User: How can a binder cover a patch where exposed aromatic rings lie among charged side chains? The target is a DUF7660 domain-containing protein from Bacillaceae, and the binder is an 81-residue minibinder.

Target: MEIESIKSKEELISFIDNLMDDLVTNQTEWENLTLGDYLEAIKGWVEDTNSLPSNPNWTTIAKILMAGKFYE

Starting binder: MSEEEELFQLLLKLFREFRDELYDLSGEDEREIREFEEIATDIIEIIAKEYKENGGSPDFFYELGKDMLLRYLRELKAELQ

Modelled complex:
């Protein structure tokens, strides 16, 4: 599912399902494997990035969740 | 040229710009440059792989990769002080 196409609650739910499946099936590709590391990554990217819109939307949420997988 | 290759080339261009900046700041210290090259290569490979798996617009993956490279560049620049 393309991250830029996530424009609704239902699409976000489906994205989260896919992310959960990815954690199980592709765990070696995840840089952040504890809840603490994941949340720290989310915080770090939100702090660093200038790419997020001033009014967050469903796509914004998906981007933040994806960043948690590998942001350091 | 595929979109995946375009993303890779854009990130590689950004890497070279940051490497040149680090090279100037470090007084041409090859050890610091090699360290940056190792980490930046890993970042670029991670982003390219994730784009391949997820598809869609490369813009998000470019911005994420750029932010990761910038964060690491900032850390290395702080160590030079």
């Amino acid at each position: 599912m393309e991250i830029e196409s996530i424009k609704s609650k239902e699409e976000l739910i489906s994205f989260i399902d896919n992310l959960m499946d990815d954690l199980v099936t592709n765990q070696t590709e995840w840089e952040n494997l504890t809840l603490g590391d994941y949340l720290e990554a989310i915080k770090g990217w939100v702090e660093d990035t200038n790419s997020l819109p001033s009014n967050p939307n469903w796509t914004t949420i998906a981007k933040i969740l994806m960043a948690g997988k590998f942001y350091e | 040229m595929s979109e995946e290759e375009e993303l890779f080339q854009l990130l590689l261009k950004l890497f070279r710009e940051f490497r040149d900046e680090l090279y100037d700041l470090s007084g041409e210290d090859e050890r610091e440059i090699r360290e940056f090259e190792e980490i930046a290569t890993d970042i670029i490979e991670i982003i390219a792989k994730e784009y391949k798996e997820n598809g869609g617009s490369p813009d998000f993956f470019y911005e994420l990769g750029k932010d990761m490279l910038l964060r690491y560049l900032r850390e290395l620049k702080a160590e030079l002080q």

Model: It has to bury the rings while giving nearby charges partners or access to water. Here the binder's second and third helices meet the target's Trp45, Phe70 and Tyr71, bordered by acids such as Glu29 and Asp48. All structures and binding outcomes here are computer predictions, with no measurement behind them. The starting design is the first incumbent, the design to beat.

User: What does N54H/S57Q/L64D do?

Model: Predicted affinity falls. The binder's Leu64, on helix 3, rests against target Trp45, Ala67 and Phe70, where burying aspartate would probably be costly. Binder positions 54 and 57 only graze the target's N-terminus and its surroundings. The variant has no reliable pose, so its new contacts are unknown.

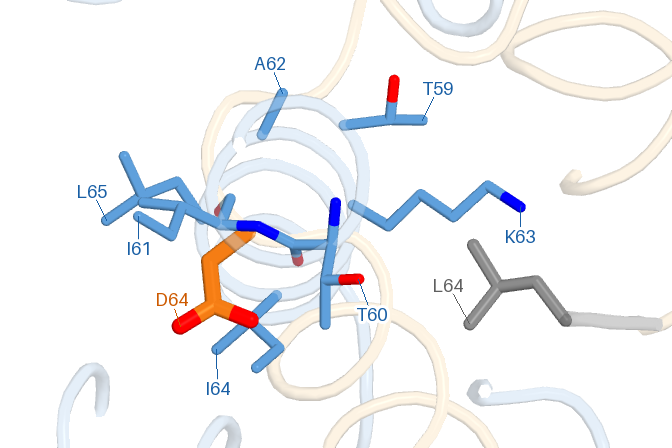
L64D overlaid on the incumbent's pose near target Thr59 to Leu65, with the old side chain gray, the new one orange and target residues blue. These views use one predicted model apiece and draw its polar contacts as dashes; only those that persist from model to model count as bonds in the text.

User: And M68F/R71I?

Model: It ranks far lower. On helix 3, Met68 covers target Phe70 and Tyr71, while Arg71 forms a salt bridge with target Asp48. Isoleucine cannot pair with an acid, and a rigid phenylalanine may fit poorly, though no dependable pose emerges to check either idea.

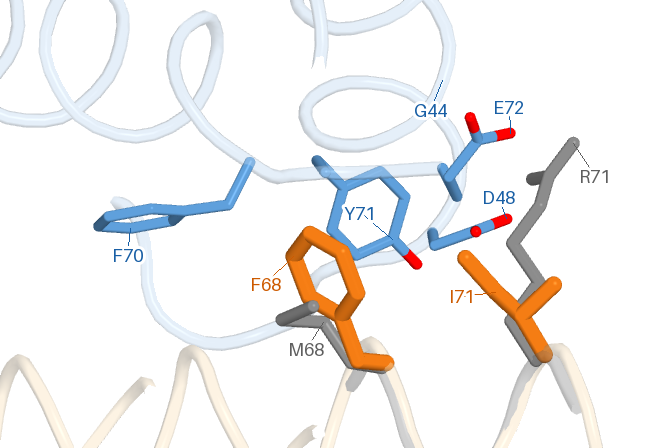
M68F/R71I overlaid on the incumbent's pose, with target Asp48, Phe70, Tyr71 and Glu72.

User: How does D67S/M68Y fare?

Model: The modelled interface deteriorates sharply. The binder's Asp67 hydrogen-bonds to target Trp45 and Thr49. Serine may be too short to reach both, and tyrosine adds bulk next door. The docking becomes uncertain.

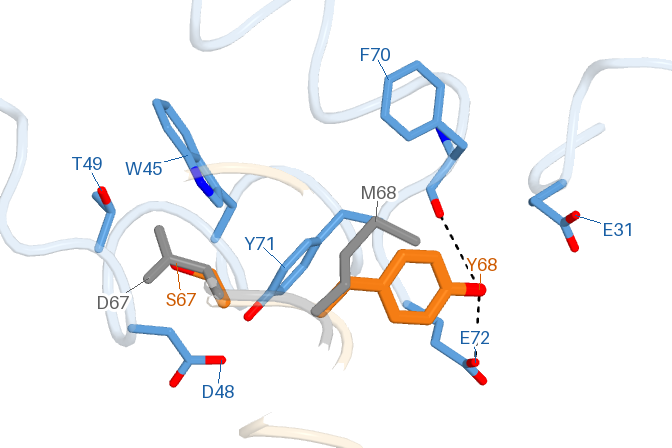
D67S/M68Y beside target Trp45, Thr49, Phe70 and Tyr71.

User: What about E50Y/R71M?

Model: This comes out far behind in the prediction, without a settled pose. Glu50, on binder helix 2, lies against target Met66 and Phe70 and pairs with Lys69. Both mutations remove a salt-bridging charge, but tyrosine's size could matter as much.

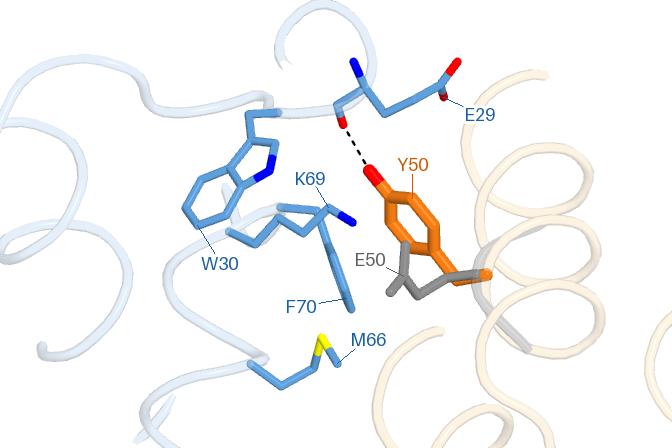
E50Y near target Glu29, Met66, Lys69 and Phe70.

User: Take I47V/N54H/L64K.

Model: Predicted affinity falls steeply. Binder Ile47 only brushes target Phe70, and Asn54 is peripheral, so I suspect the lysine, which brings a charge to Leu64's nonpolar seat. The new arrangement is too uncertain to confirm that.

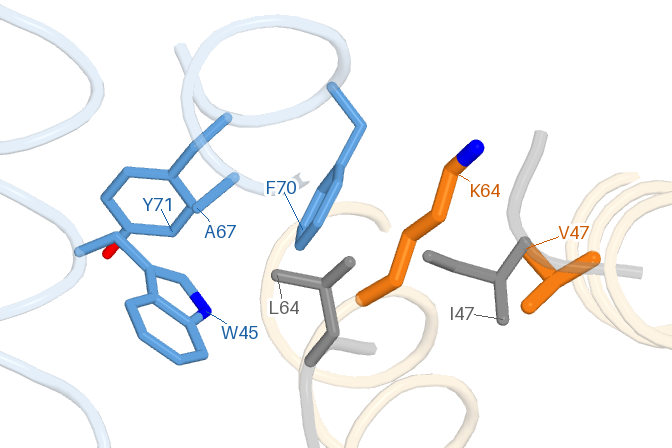
I47V and L64K with target Trp45, Ala67, Phe70 and Tyr71.

User: What happens with E50A/L64Y/R71I?

Model: It is predicted to impair binding severely, and no clear pose remains. Alanine gives up the reach to target Lys69, isoleucine gives up the charge facing Asp48, and tyrosine may crowd Ala67. Their shares cannot be separated.

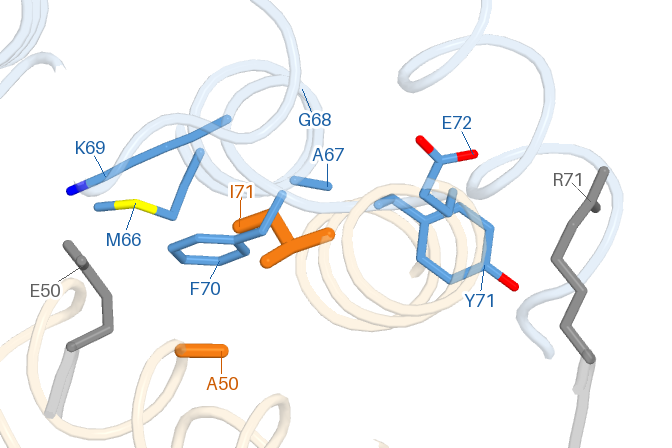
E50A and R71I overlaid on the incumbent's pose, along target Met66 to Glu72.

User: And E50D/L64I/D67L?

Model: The variant ranks much lower, with its placement unresolved. The first two mutations preserve chemistry but alter reach or branching. Leucine at binder position 67 cannot hydrogen-bond to target Trp45 or Thr49, which is a plausible cost.

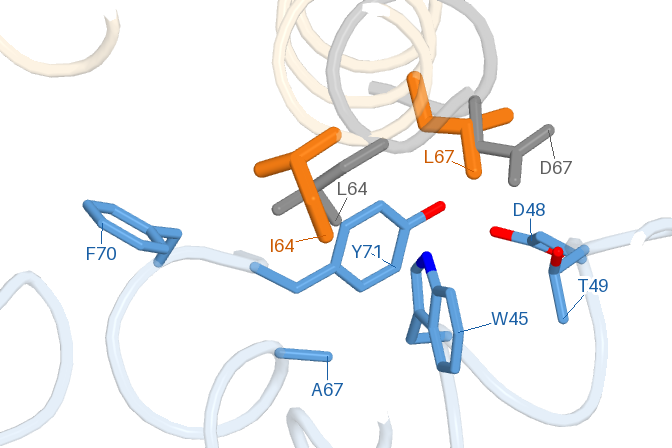
L64I and D67L near target Trp45, Thr49, Ala67 and Phe70.

User: What does N54L/E63L give?

Model: A large fall in predicted affinity, and no trustworthy pose. Binder Asn54 lightly touches target Met1, Glu2 and Met66, and Glu63 on helix 3 leans on Ser51. These modest contacts do not explain so big a loss.

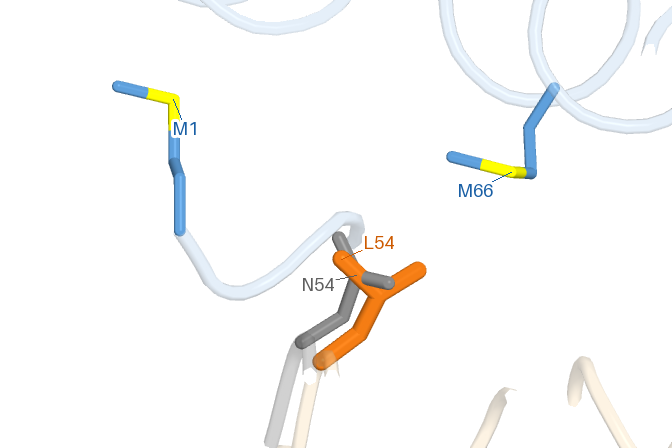
N54L beside target Met1 and Met66.

User: How about S57P/L64K?

Model: The modelled interface deteriorates badly, leaving the docking in doubt. Lysine again replaces the leucine facing target Trp45 and Phe70, consistent with that spot disliking charge. Proline could also distort the binder loop, where Ser57 skims target Glu4.

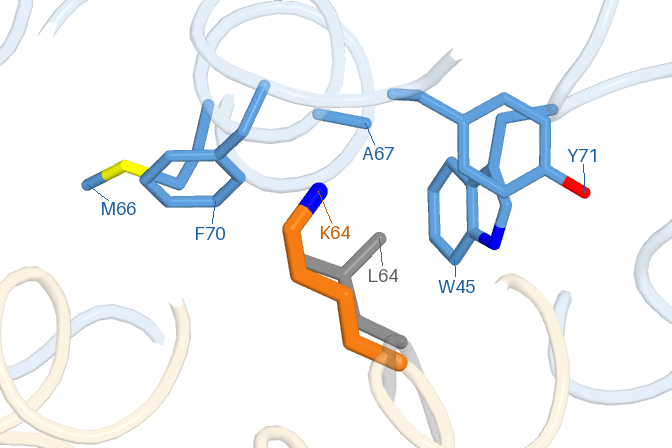
L64K overlaid on the incumbent's pose, with target Trp45, Ala67 and Phe70.

User: What of E53D/D67E/M68K?

Model: It lands far behind in the prediction. Binder position 53 stays acidic near target Asp22 and Glu29. The longer acid at 67 may overshoot its hydrogen-bond partners, and Lys68 brings charge toward target Phe70 and Tyr71. With no firm pose, these remain inferences.

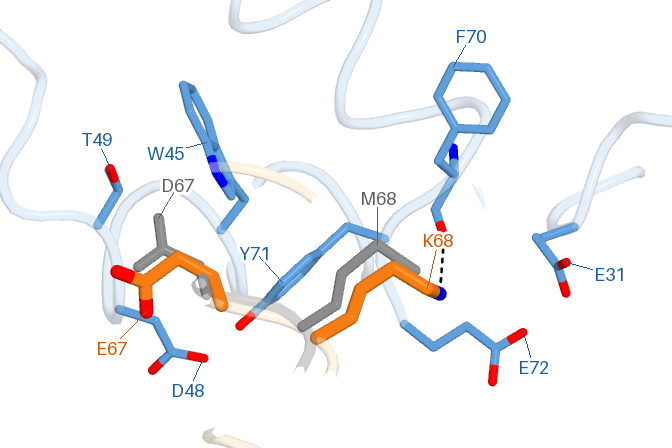
D67E and M68K near target Trp45, Thr49, Phe70 and Tyr71.

User: And K49R/L64H/R71Q?

Model: This is predicted to impair binding greatly, and its pose is unreliable. Arginine could preserve binder Lys49's pairing with target Glu29. Likelier costs are the polar histidine against target Trp45 and the neutral glutamine facing Asp48.

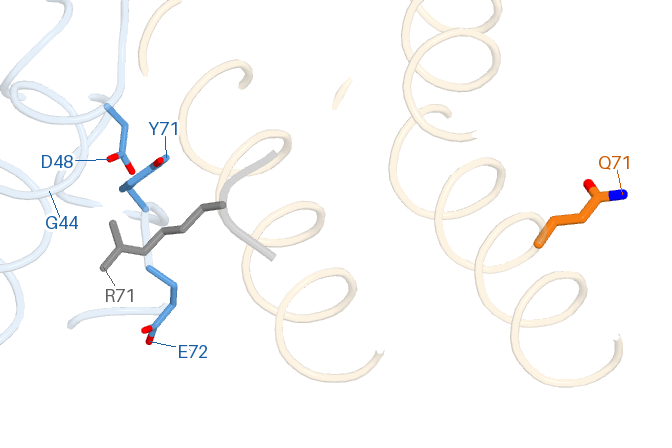
R71Q overlaid on the incumbent's pose, with target Gly44, Asp48, Tyr71 and Glu72.

User: What does F60A do?

Model: Predicted affinity drops a long way. Phe60, early in binder helix 3, nestles among target Ile3, Trp45, Lys63 and Met66. Alanine presumably leaves that hollow empty, and no convincing pose forms. Because the mutation stands alone, the loss belongs to this position.

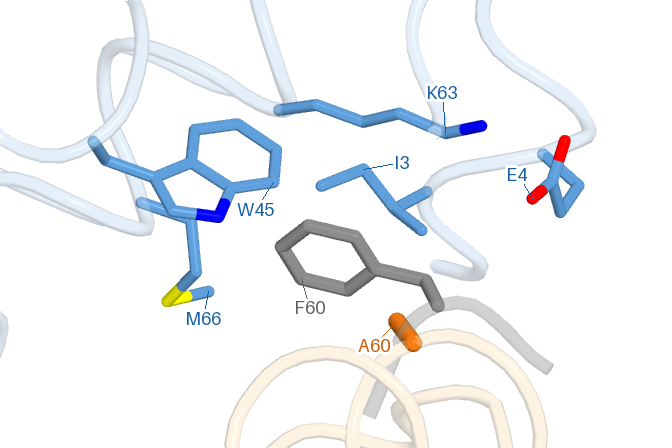
F60A overlaid on the incumbent's pose, with target Ile3, Trp45, Lys63 and Met66.

User: And E50R/F60L?

Model: It ranks far lower and docks without certainty. Leucine is hydrophobic but may not fill the space of the binder's Phe60 ring. Arginine at 50 also puts a positive charge where target Lys69 had an acidic partner.

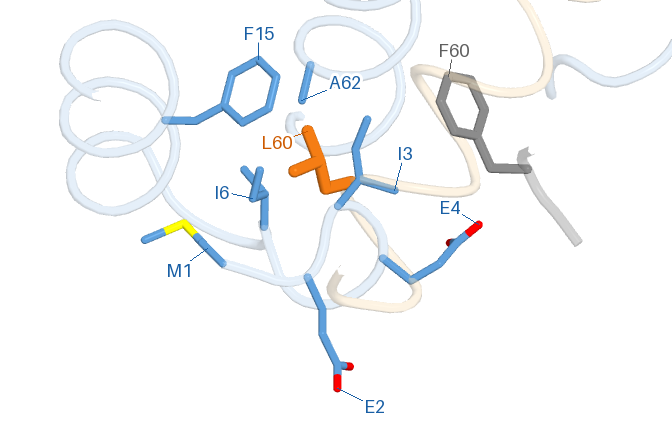
F60L overlaid on the incumbent's pose, near target Ile3, Phe15 and Ala62.

User: What does F8L do?

Model: The modelled interface improves, and this becomes the incumbent. Neither side chain at position 8, on binder helix 1, makes steady target contact. Elsewhere, binder Asn54 and Phe61 settle against target Met66, while Arg71 loses a hydrogen bond to the backbone of target Glu72. Repacking within the binder may be responsible, but the contacts offer no direct explanation.

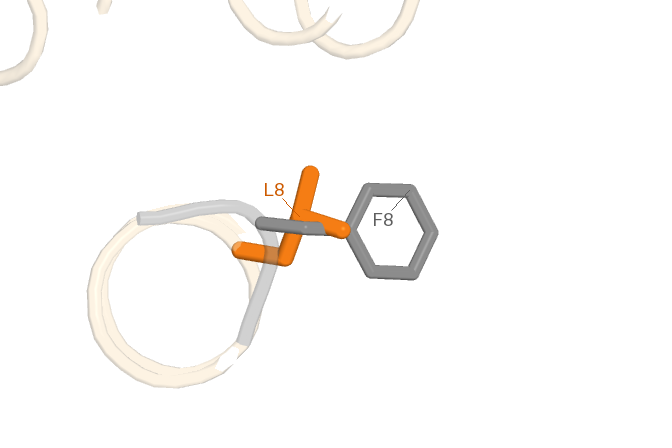
F8L, with no target residue close enough to be drawn.

User: How does G56H/D67I/M68S fare?

Model: It comes out well behind the new incumbent in the prediction, with no secure pose. Isoleucine cannot make Asp67's hydrogen bonds, and serine offers little cover for target Phe70 and Tyr71. Replacing Gly56, near target Glu2, might also strain the binder loop.

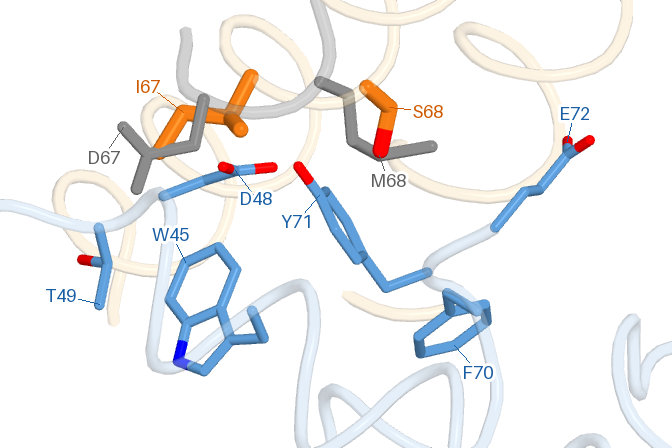
D67I and M68S with target Trp45, Thr49, Phe70 and Tyr71.

User: What about E50V/S57M?

Model: Predicted affinity falls heavily, and the placement is unclear. Valine is short and has no polar tip for target Lys69, which Glu50 reaches while lying against Phe70. Methionine in the binder loop could contribute too.

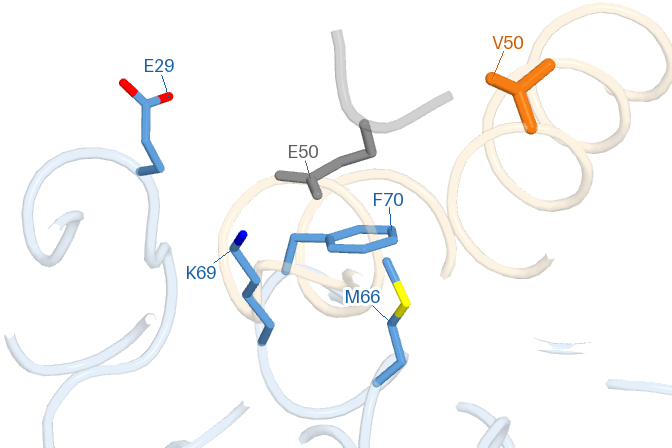
E50V overlaid on the incumbent's pose, with target Glu29, Met66, Lys69 and Phe70.

User: And I46R/E53R?

Model: This is predicted to improve binding, and it takes over as incumbent. On binder helix 2, Ile46 lay against target Glu31 and Phe70. Arg46 leaves the ring, forms a salt bridge with Glu31 and hydrogen-bonds to the backbone of Glu29. Glu53 sat near target Glu29, like charge against like, whereas Arg53 pairs with Asp22, albeit close to the positive Lys69.

Better charge matching probably outweighs the packing that binder Asn54 and Phe61 lose on target Met66, though neither arginine can be credited alone.

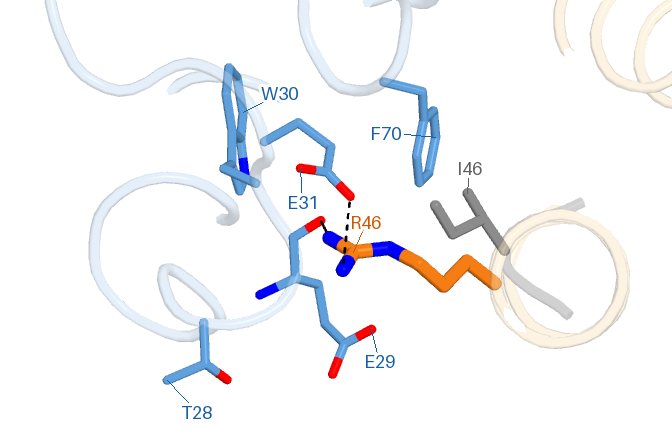
I46R beside target Glu29, Glu31 and Phe70.

User: What happens with E63P?

Model: The modelled interface deteriorates greatly. Binder Glu63 rested on target Ser51, while proline makes no lasting contact. The pose shifts, taking binder Leu64 off target Phe70 and undoing Arg46's packing on Glu31. Proline lacks a backbone NH and probably disturbs helix 3.

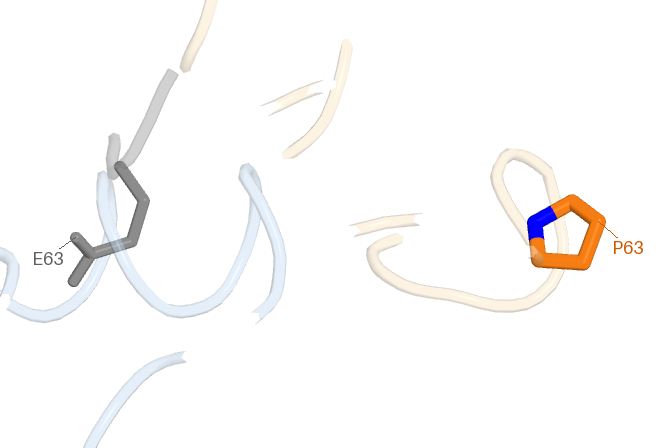
E63P, with the earlier binder overlaid on the new pose and no target residue close enough to be drawn.

User: How does E50Q/M68I/Y72R do?

Model: It ranks higher and becomes the incumbent. Gln50 keeps glutamate's packing on target Met66 and Phe70, swapping the Lys69 salt bridge for a hydrogen bond. That suggests length and a suitable polar tip matter more than negative charge. Ile68 covers target Phe70 and Tyr71 as methionine did, and binder position 72 has no steady contact before or after.

Binder Ile43 now also meets target Phe70, Arg53 gains a salt bridge to Glu29, and Asn54 makes a backbone hydrogen bond with Glu2, while Asp67 loses one to Tyr71. No single mutation can claim the gain.

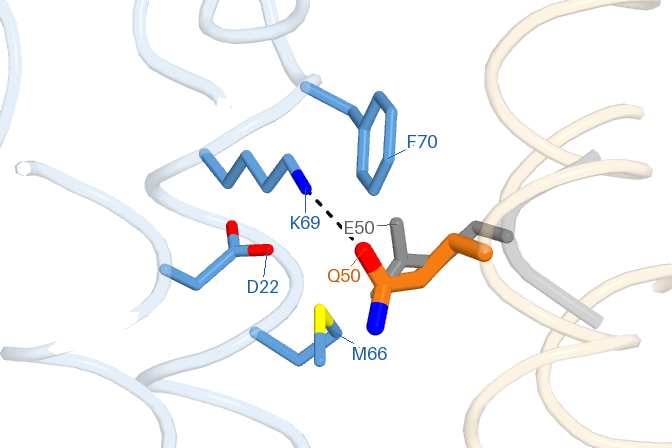
E50Q with target Asp22, Met66, Lys69 and Phe70.

User: Which design is best overall?

Model: The one carrying F8L/I46R/E50Q/E53R/M68I/Y72R. It ranks far higher than the start, with a confidently predicted interface.

Final binder: MSEEEELLQLLLKLFREFRDELYDLSGEDEREIREFEEIATDIIERIAKQYKRNGGSPDFFYELGKDILLRRLRELKAELQ

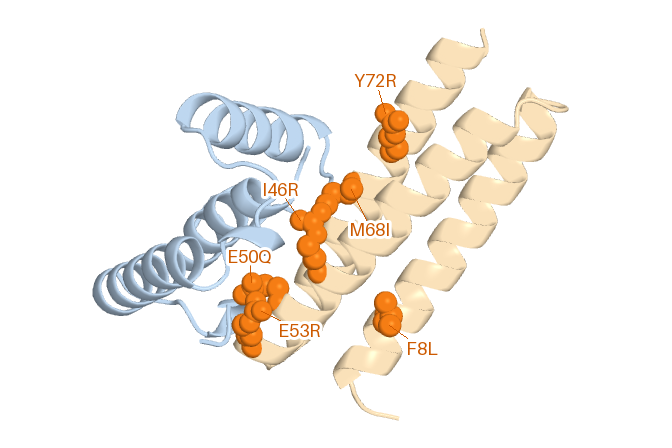
The final complex, with the target pale blue, the binder pale orange and side chains that differ from the start as orange spheres.

User: So what does this target want from a binder?

Model: The predictions favor a hydrophobic core on helix 3: a large ring at 60 against target Ile3, Trp45 and Met66, leucine at 64, and methionine or isoleucine at 68 over Phe70 and Tyr71. Beside them, binder Asp67 supplies hydrogen bonds to target Trp45 and Thr49. Every variant replacing binder Arg71 ranks lower, although its salt bridge to target Asp48 is absent from the final model, where it rests on Tyr71 and Glu72.

On helix 2, they favor arginines at 46 and 53 facing target Asp22, Glu29 and Glu31, and glutamine or glutamate at 50 reaching Lys69. Binder Ile43 and Ile47 help cover target Phe70.

They disfavor shrinking binder Phe60, proline at 63, charge at 64 or 68, aromatic rings at 68, and replacing Asp67. Only the first two rest on isolated mutations, so the others are less certain.